Interviewer: What is the target?

Designer: A putative tRNA (cytidine(34)-2'-O)-methyltransferase from Actinomycetes, possibly just one domain.

Interviewer: The target reads: MPDDAPTTSAPAPSPGVTGAEDWRPHLGTDAERPAPTLPHLVFFEPRIPGNTGNAIRLAAVTGARLHLVEPLGFDLDEPKLRRAGLDYHDLAAMEVHADLEAALASMPEARVFAFTTKATTRHTDVEYRPGDVLLFGPEPTGLPDEVLAHPRITDQVKIPMLPGRRSLNLTNSASIAIYEAWRQTGFAGGV

The starting 64-residue minibinder reads: MEDLSPPELSELHLAVFQVRKGYRRVAEAGGASPETNAIIRALKPVFDPMMDRLIELHDEKFGQ

This is the structural model for those sequences.
Amino acid sequence: MPDDAPTTSAPAPSPGVTGAEDWRPHLGTDAERPAPTLPHLVFFEPRIPGNTGNAIRLAAVTGARLHLVEPLGFDLDEPKLRRAGLDYHDLAAMEVHADLEAALASMPEARVFAFTTKATTRHTDVEYRPGDVLLFGPEPTGLPDEVLAHPRITDQVKIPMLPGRRSLNLTNSASIAIYEAWRQTGFAGGV
Amino acid sequence: MEDLSPPELSELHLAVFQVRKGYRRVAEAGGASPETNAIIRALKPVFDPMMDRLIELHDEKFGQ
Repeated sequence: MPDDAPTTSAPAPSPGVTGAEDWRPHLGTDAERPAPTLPHLVFFEPRIPGNTGNAIRLAAVTGARLHLVEPLGFDLDEPKLRRAGLDYHDLAAMEVHADLEAALASMPEARVFAFTTKATTRHTDVEYRPGDVLLFGPEPTGLPDEVLAHPRITDQVKIPMLPGRRSLNLTNSASIAIYEAWRQTGFAGGV
Repeated sequence: MEDLSPPELSELHLAVFQVRKGYRRVAEAGGASPETNAIIRALKPVFDPMMDRLIELHDEKFGQ
């Protein structure tokens, strides 16, 4: 079992870090983290490291928590993941999970909103709560039907687009969704 | 026959990634036999650039 001792800093990922088994964010005690104030962002099987890198920055500036669900399709030491000067504090806020079941089990009381262009509920129609899960799919395909049918899904949600347009970039979608949730709080804590 | 669909391209990407992940884990662990290290040396010059190309292709097709 992971060490329960608190740490004052997360170690930088070692060369060759490839997934959840090797990843050691915040080093193991949720008891030392404050309760979330915004929804969690969960990227299911992301493929493009630059999107995840941008999402780490998004999480840092909003206080949202970022979770990645394997398989990622890139290593966690990928240079594109670290582009914008992300530091180890930014990375320590991120969790990596071996599969969707592990991610959801780590947040057993959370409502889960699956983002898909197939939905009819708009992202602004949901009254978000701290600790909700906002779930986004892989860039090439979006969330597979099996995930959309998962019994933990509370609702499917879309970000509206003009007809006939390509889907939004993954991180743009996450940004729009988390800023709507934050707006609903009156941008609590923001300046 | 059509070009690879987005799901087929994603599957190819993941398959290549799994090969690279495999030999990186063995190399990271250390202590592999000379025969195993020779296999890794043969795989890296093929799969490392292939992985880079697949990431770039995904970014071009789905990143924007």

Where is the site?

Designer: Mostly on target loops, around R47, P71 to D77, and P140, which face two binder helices. All structures and effects here come from computer prediction, and none is experimentally confirmed.

Interviewer: The first step is P6→Q + H13→R. What happens?

Designer: Binder P6 rests on target P140, while H13 lies against R47 and hydrogen-bonds to G73's backbone. The pair is predicted to impair binding severely. No reliable placement emerges, though arginine might be repelled by target R47.

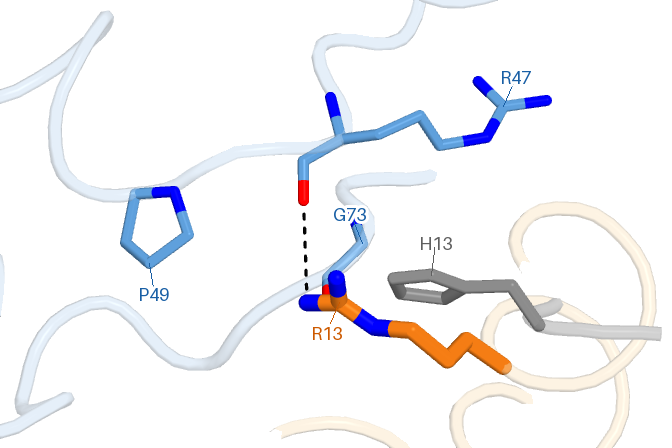
H13→R near target R47, P49 and G73, with old side chains gray, new ones orange and target residues blue. Throughout, dashed lines are the polar contacts of just the one model drawn; the text follows the consensus of the predictions, so the two can differ.

Interviewer: And L14→D + F17→T?

Designer: L14 meets target P71, and F17 covers G73, F74 and D75. Again, binding is predicted to be badly impaired. The pose is uncertain, but small polar residues probably cover this loop poorly.

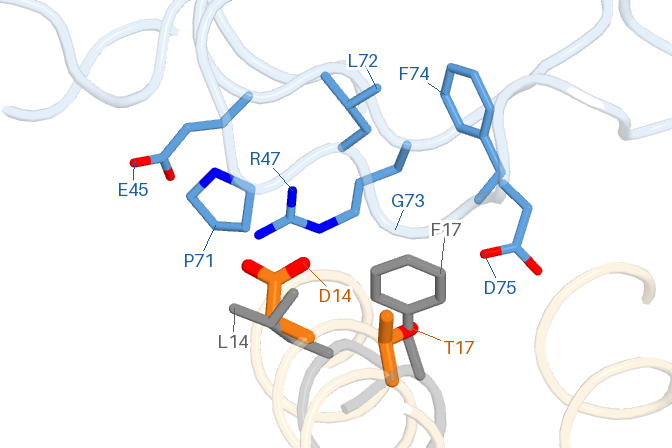
L14→D + F17→T, overlaid on the earlier pose, near target P71 and G73 to D75.

Interviewer: What about L14→N + E56→R?

Designer: Besides changing the leucine on target P71, this replaces a glutamate that grazes K80. It is predicted to impair binding. Without a dependable pose, I can only suspect lost nonpolar contact or repulsion from K80.

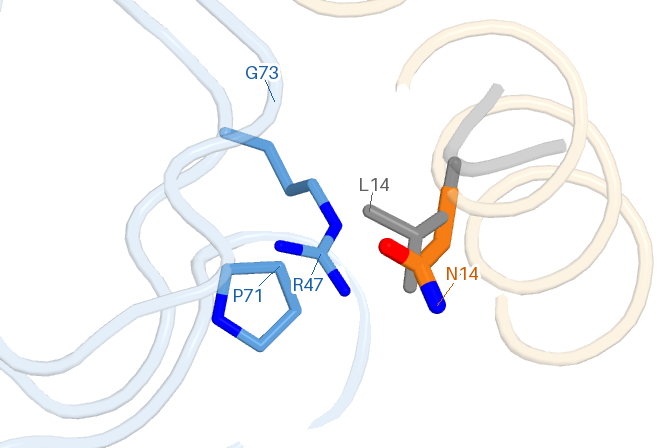
L14→N near target R47, P71 and G73.

Interviewer: M51→N + F62→M?

Designer: M51 skims target G73, and F62 leans on E139 and P140. Predicted binding is impaired. The binder's position becomes unclear, so contacts offer no explanation.

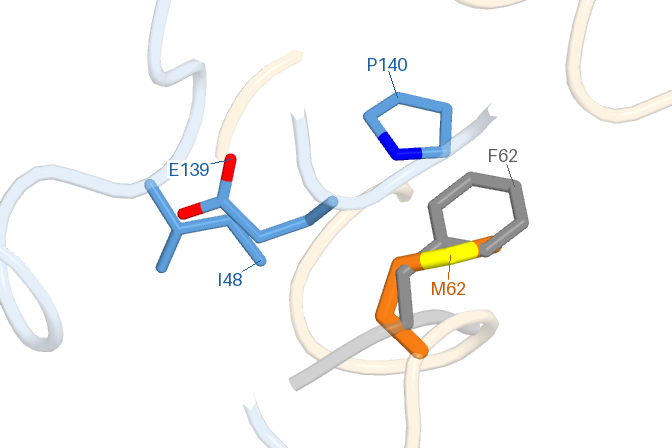
F62→M near target I48, E139 and P140.

Interviewer: How does L14→Y + I55→L fare?

Designer: The original residues sit against target prolines, L14 on P71 and I55 on P49. The step is predicted to impair binding. No trustworthy pose results, but shape may matter alongside hydrophobicity.

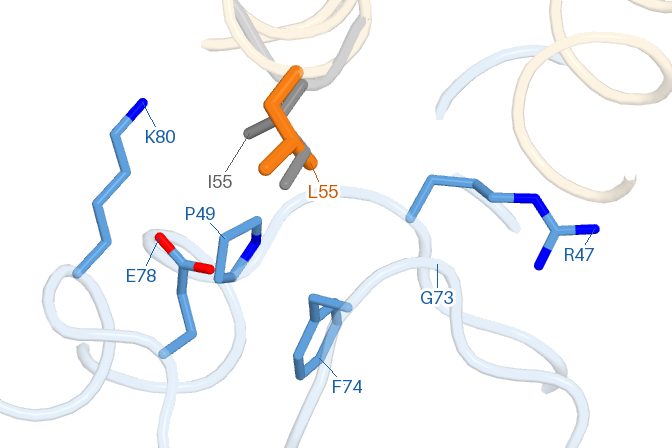
I55→L near target P49, G73 and K80.

Interviewer: And L14→Y + E56→R?

Designer: These again alter the contact with target P71 and the faint one with K80. Impaired binding is predicted, with placement unresolved. Position 14 may favor leucine's size and nonpolar character, though it never changes alone.

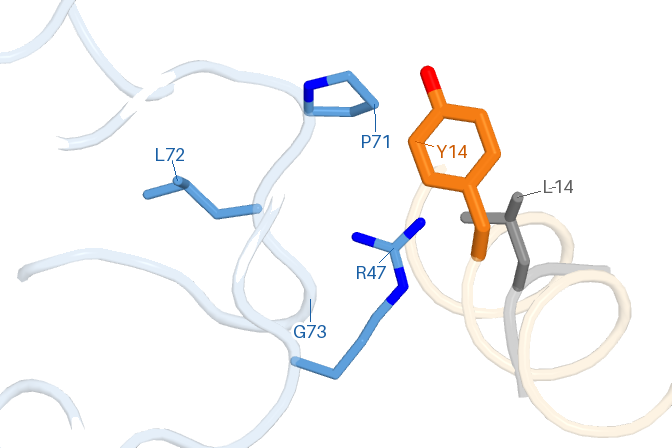
L14→Y near target R47, P71 and G73.

Interviewer: Next, V26→R + E28→L?

Designer: V26 has no lasting target contact, and E28 only brushes P15 and G16. This is predicted to improve binding and becomes the working design. Binder L28 settles against target G16, while R26 stays off the interface. Leucine plausibly suits glycine's exposed backbone, although the replacements aren't separated.

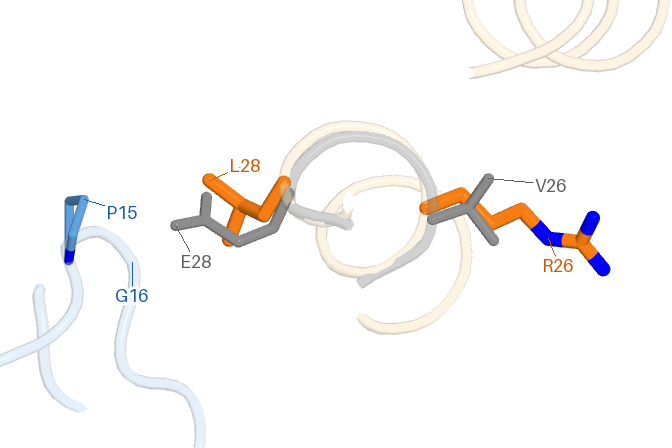
V26→R + E28→L, with target P15 and G16.

Interviewer: What does F17→M + I55→E do?

Designer: F17 spans target G73 to D75, and I55 touches P49. The combination is predicted to impair binding. M17 keeps the same partners and E55 forms a salt bridge with target K80, but binder D59, F62 and G63 lose contacts. Those losses, or the missing ring, may outweigh the gains.

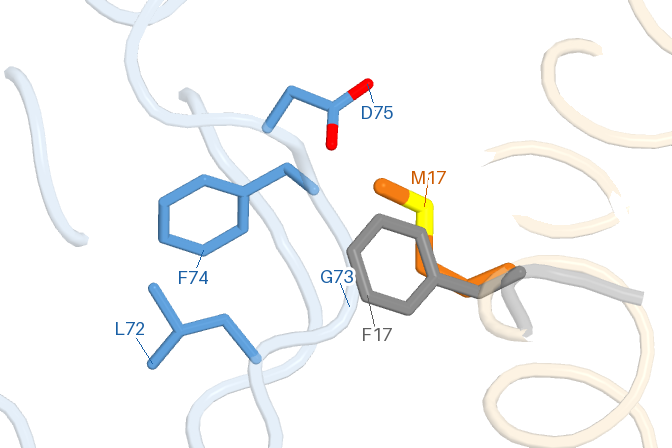
F17→M near target G73, F74 and D75.

Interviewer: R25→Q + K61→Y?

Designer: R25 hydrogen-bonds to target T18 and pairs with target E21, while K61 hardly reaches R166. Here too, predicted binding is impaired. Q25 holds no regular contact and Y61 remains marginal, so the lost salt bridge is a likely cause.

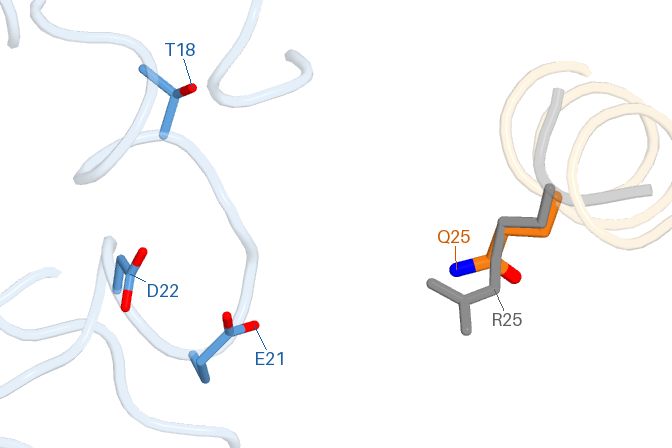
R25→Q near target T18, E21 and D22.

Interviewer: What about H13→Y + F62→Y?

Designer: H13 contacts target R47 and G73, and F62 contacts E139 and P140. Together they are predicted to impair binding sharply. The pose is unreliable, but both replacements tried at 13 are larger than histidine, so crowding is conceivable.

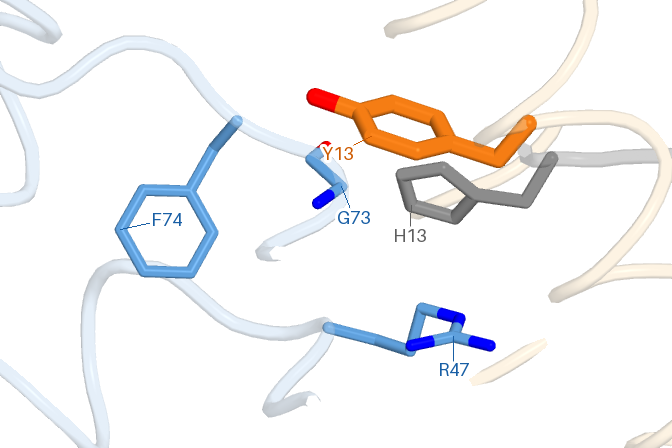
H13→Y, overlaid on the earlier pose, near target R47, G73 and F74.

Interviewer: And R24→Y + I55→L?

Designer: R24 bridges target D75 and D77, and I55 rests on P49. The prediction is that binding is impaired. The binder shifts, Y24 finds no stable partner, and L55 moves to target I48. Those aspartates probably want a positive charge opposite them.

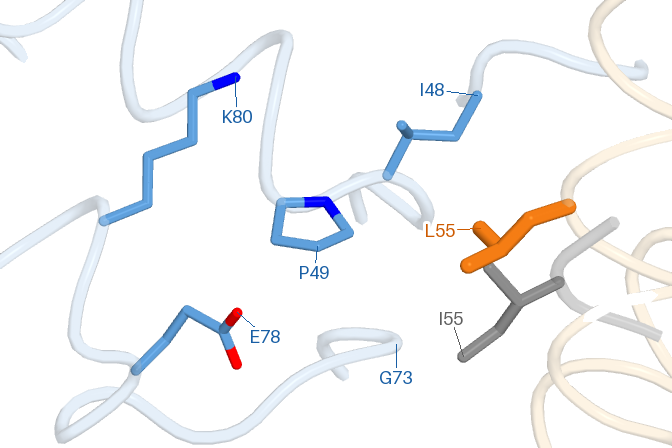
I55→L near target I48, P49 and K80.

Interviewer: F17→K + R20→E?

Designer: F17 lies over target G73 to D75, while R20 now only grazes D75 and E78. This is predicted to impair binding. In a shifted pose, K17 pairs with target D75, binder R24 loses that bridge, and E20 brings negative charge close to D75. Repulsion and reduced loop coverage may both contribute.

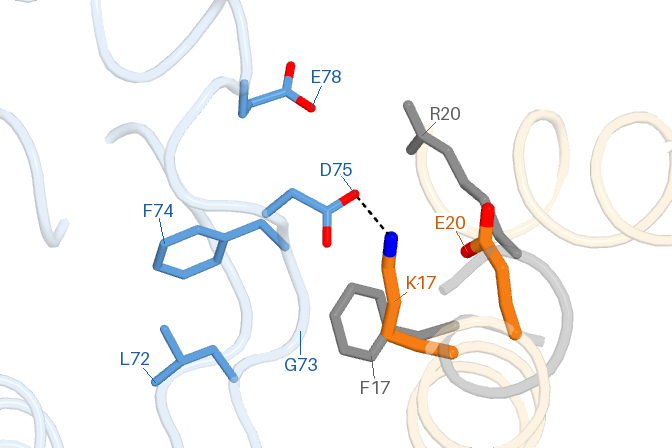
F17→K + R20→E near target F74, D75 and E78.

Interviewer: How about R20→Y + K21→R?

Designer: Both old contacts are faint, R20 with target D75 and E78, K21 with T18 and E70. Binding is predicted to improve, making this the working design. Y20 stays peripheral, but R21 hydrogen-bonds to target T18's backbone and pairs with E70. Arginine's reach may help, though the pose also shifts: binder M51 and I55 gain contacts, while H13 loses its hydrogen bond.

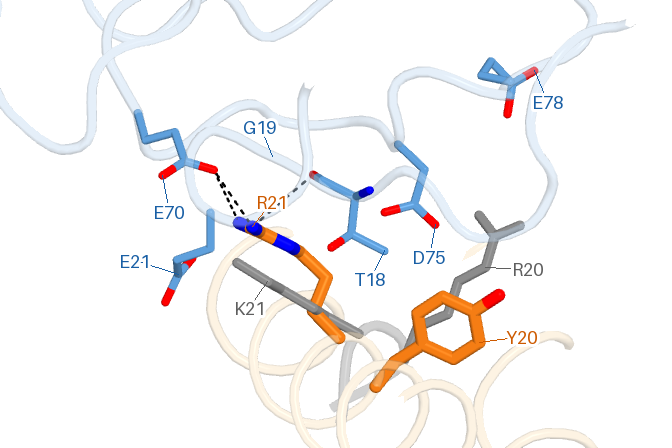
R20→Y + K21→R near target T18, E70 and D75.

Interviewer: V16→I + F62→Y?

Designer: V16 makes no consistent target contact, and F62 now sits against L168 and N169. Predicted binding is essentially unchanged, so the working design stays. I16 remains off the interface. Y62 adds a hydrogen bond to target L168's backbone, which may merely offset the cost of displacing water.

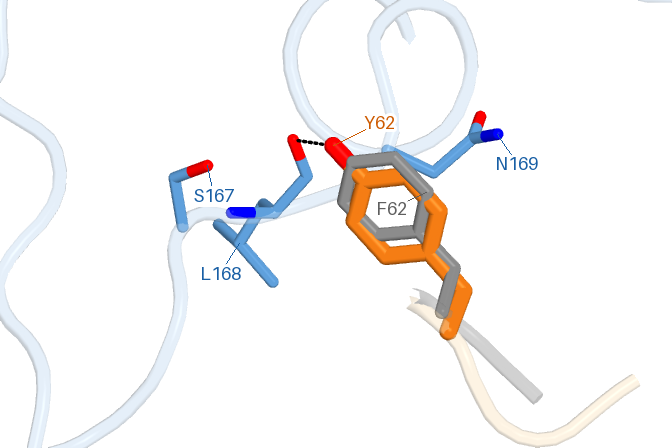
F62→Y near target S167, L168 and N169.

Interviewer: And L28→V + I55→F?

Designer: L28 touches target G16, and I55 fits against I48 and K80. The pair is predicted to impair binding greatly. With no credible pose, I can only guess that valine is too short or phenylalanine the wrong shape.

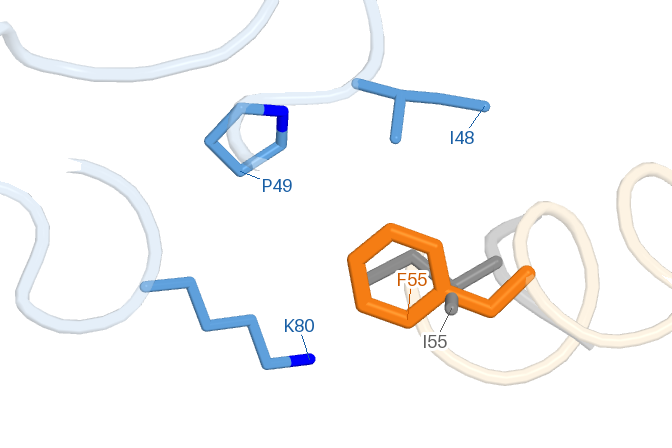
I55→F near target I48, P49 and K80.

Interviewer: What of P6→F + F62→Y?

Designer: P6 now scarcely reaches target P140, while F62 meets L168 and N169. This step is predicted to improve binding, and both replacements are kept. F6 spreads across target I48, E139 and P140. Y62 hydrogen-bonds to E139's backbone and lies along S167 to N169, and binder K61 gains hydrogen bonds to the backbone of E139 and P140. Since Y62 brought no gain alongside I16, the ring at 6 may matter more, or the two may cooperate.

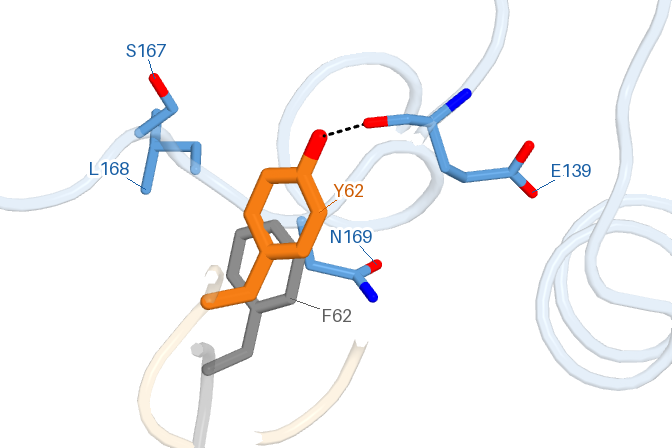
F62→Y near target E139, S167, L168 and N169.

Interviewer: Which design is best overall?

Designer: That one, carrying P6→F + R20→Y + K21→R + V26→R + E28→L + F62→Y. Its interface is confidently modelled, and its predicted binding is greatly improved over the start.

Its sequence is: MEDLSFPELSELHLAVFQVYRGYRRRALAGGASPETNAIIRALKPVFDPMMDRLIELHDEKYGQ

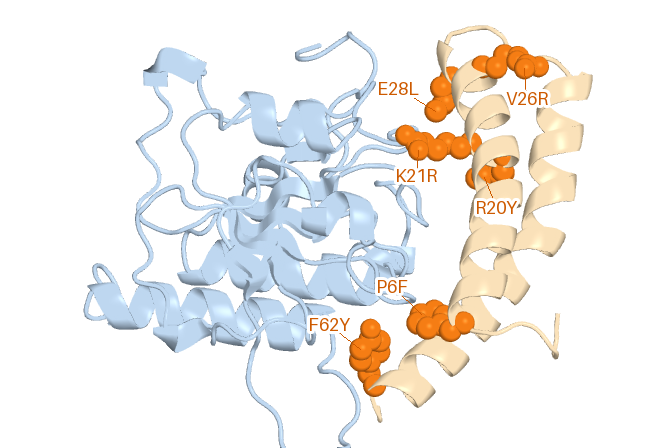
The final complex, with the target pale blue, the binder pale orange and changed side chains as orange spheres.

Interviewer: So what does this target want from a binder?

Designer: The predictions favor nonpolar coverage of its loops: binder F6 over target I48 and P140, L14 on P71, F17 along G73 to D75, L28 against G16, and I55 beside I48. They also favor arginines facing its acidic residues, with binder R21 at E70, R24 at D75 and D77, and R25 at target E21. Histidine at 13 and an aromatic ring at 62 complete the fit.

They argue against polar residues at 14 and 17, enlarging 13 or 14, replacing I55, removing the charges at 24 and 25, or putting an acid near target D75. Because the replacements come in pairs, each single-position preference remains an inference.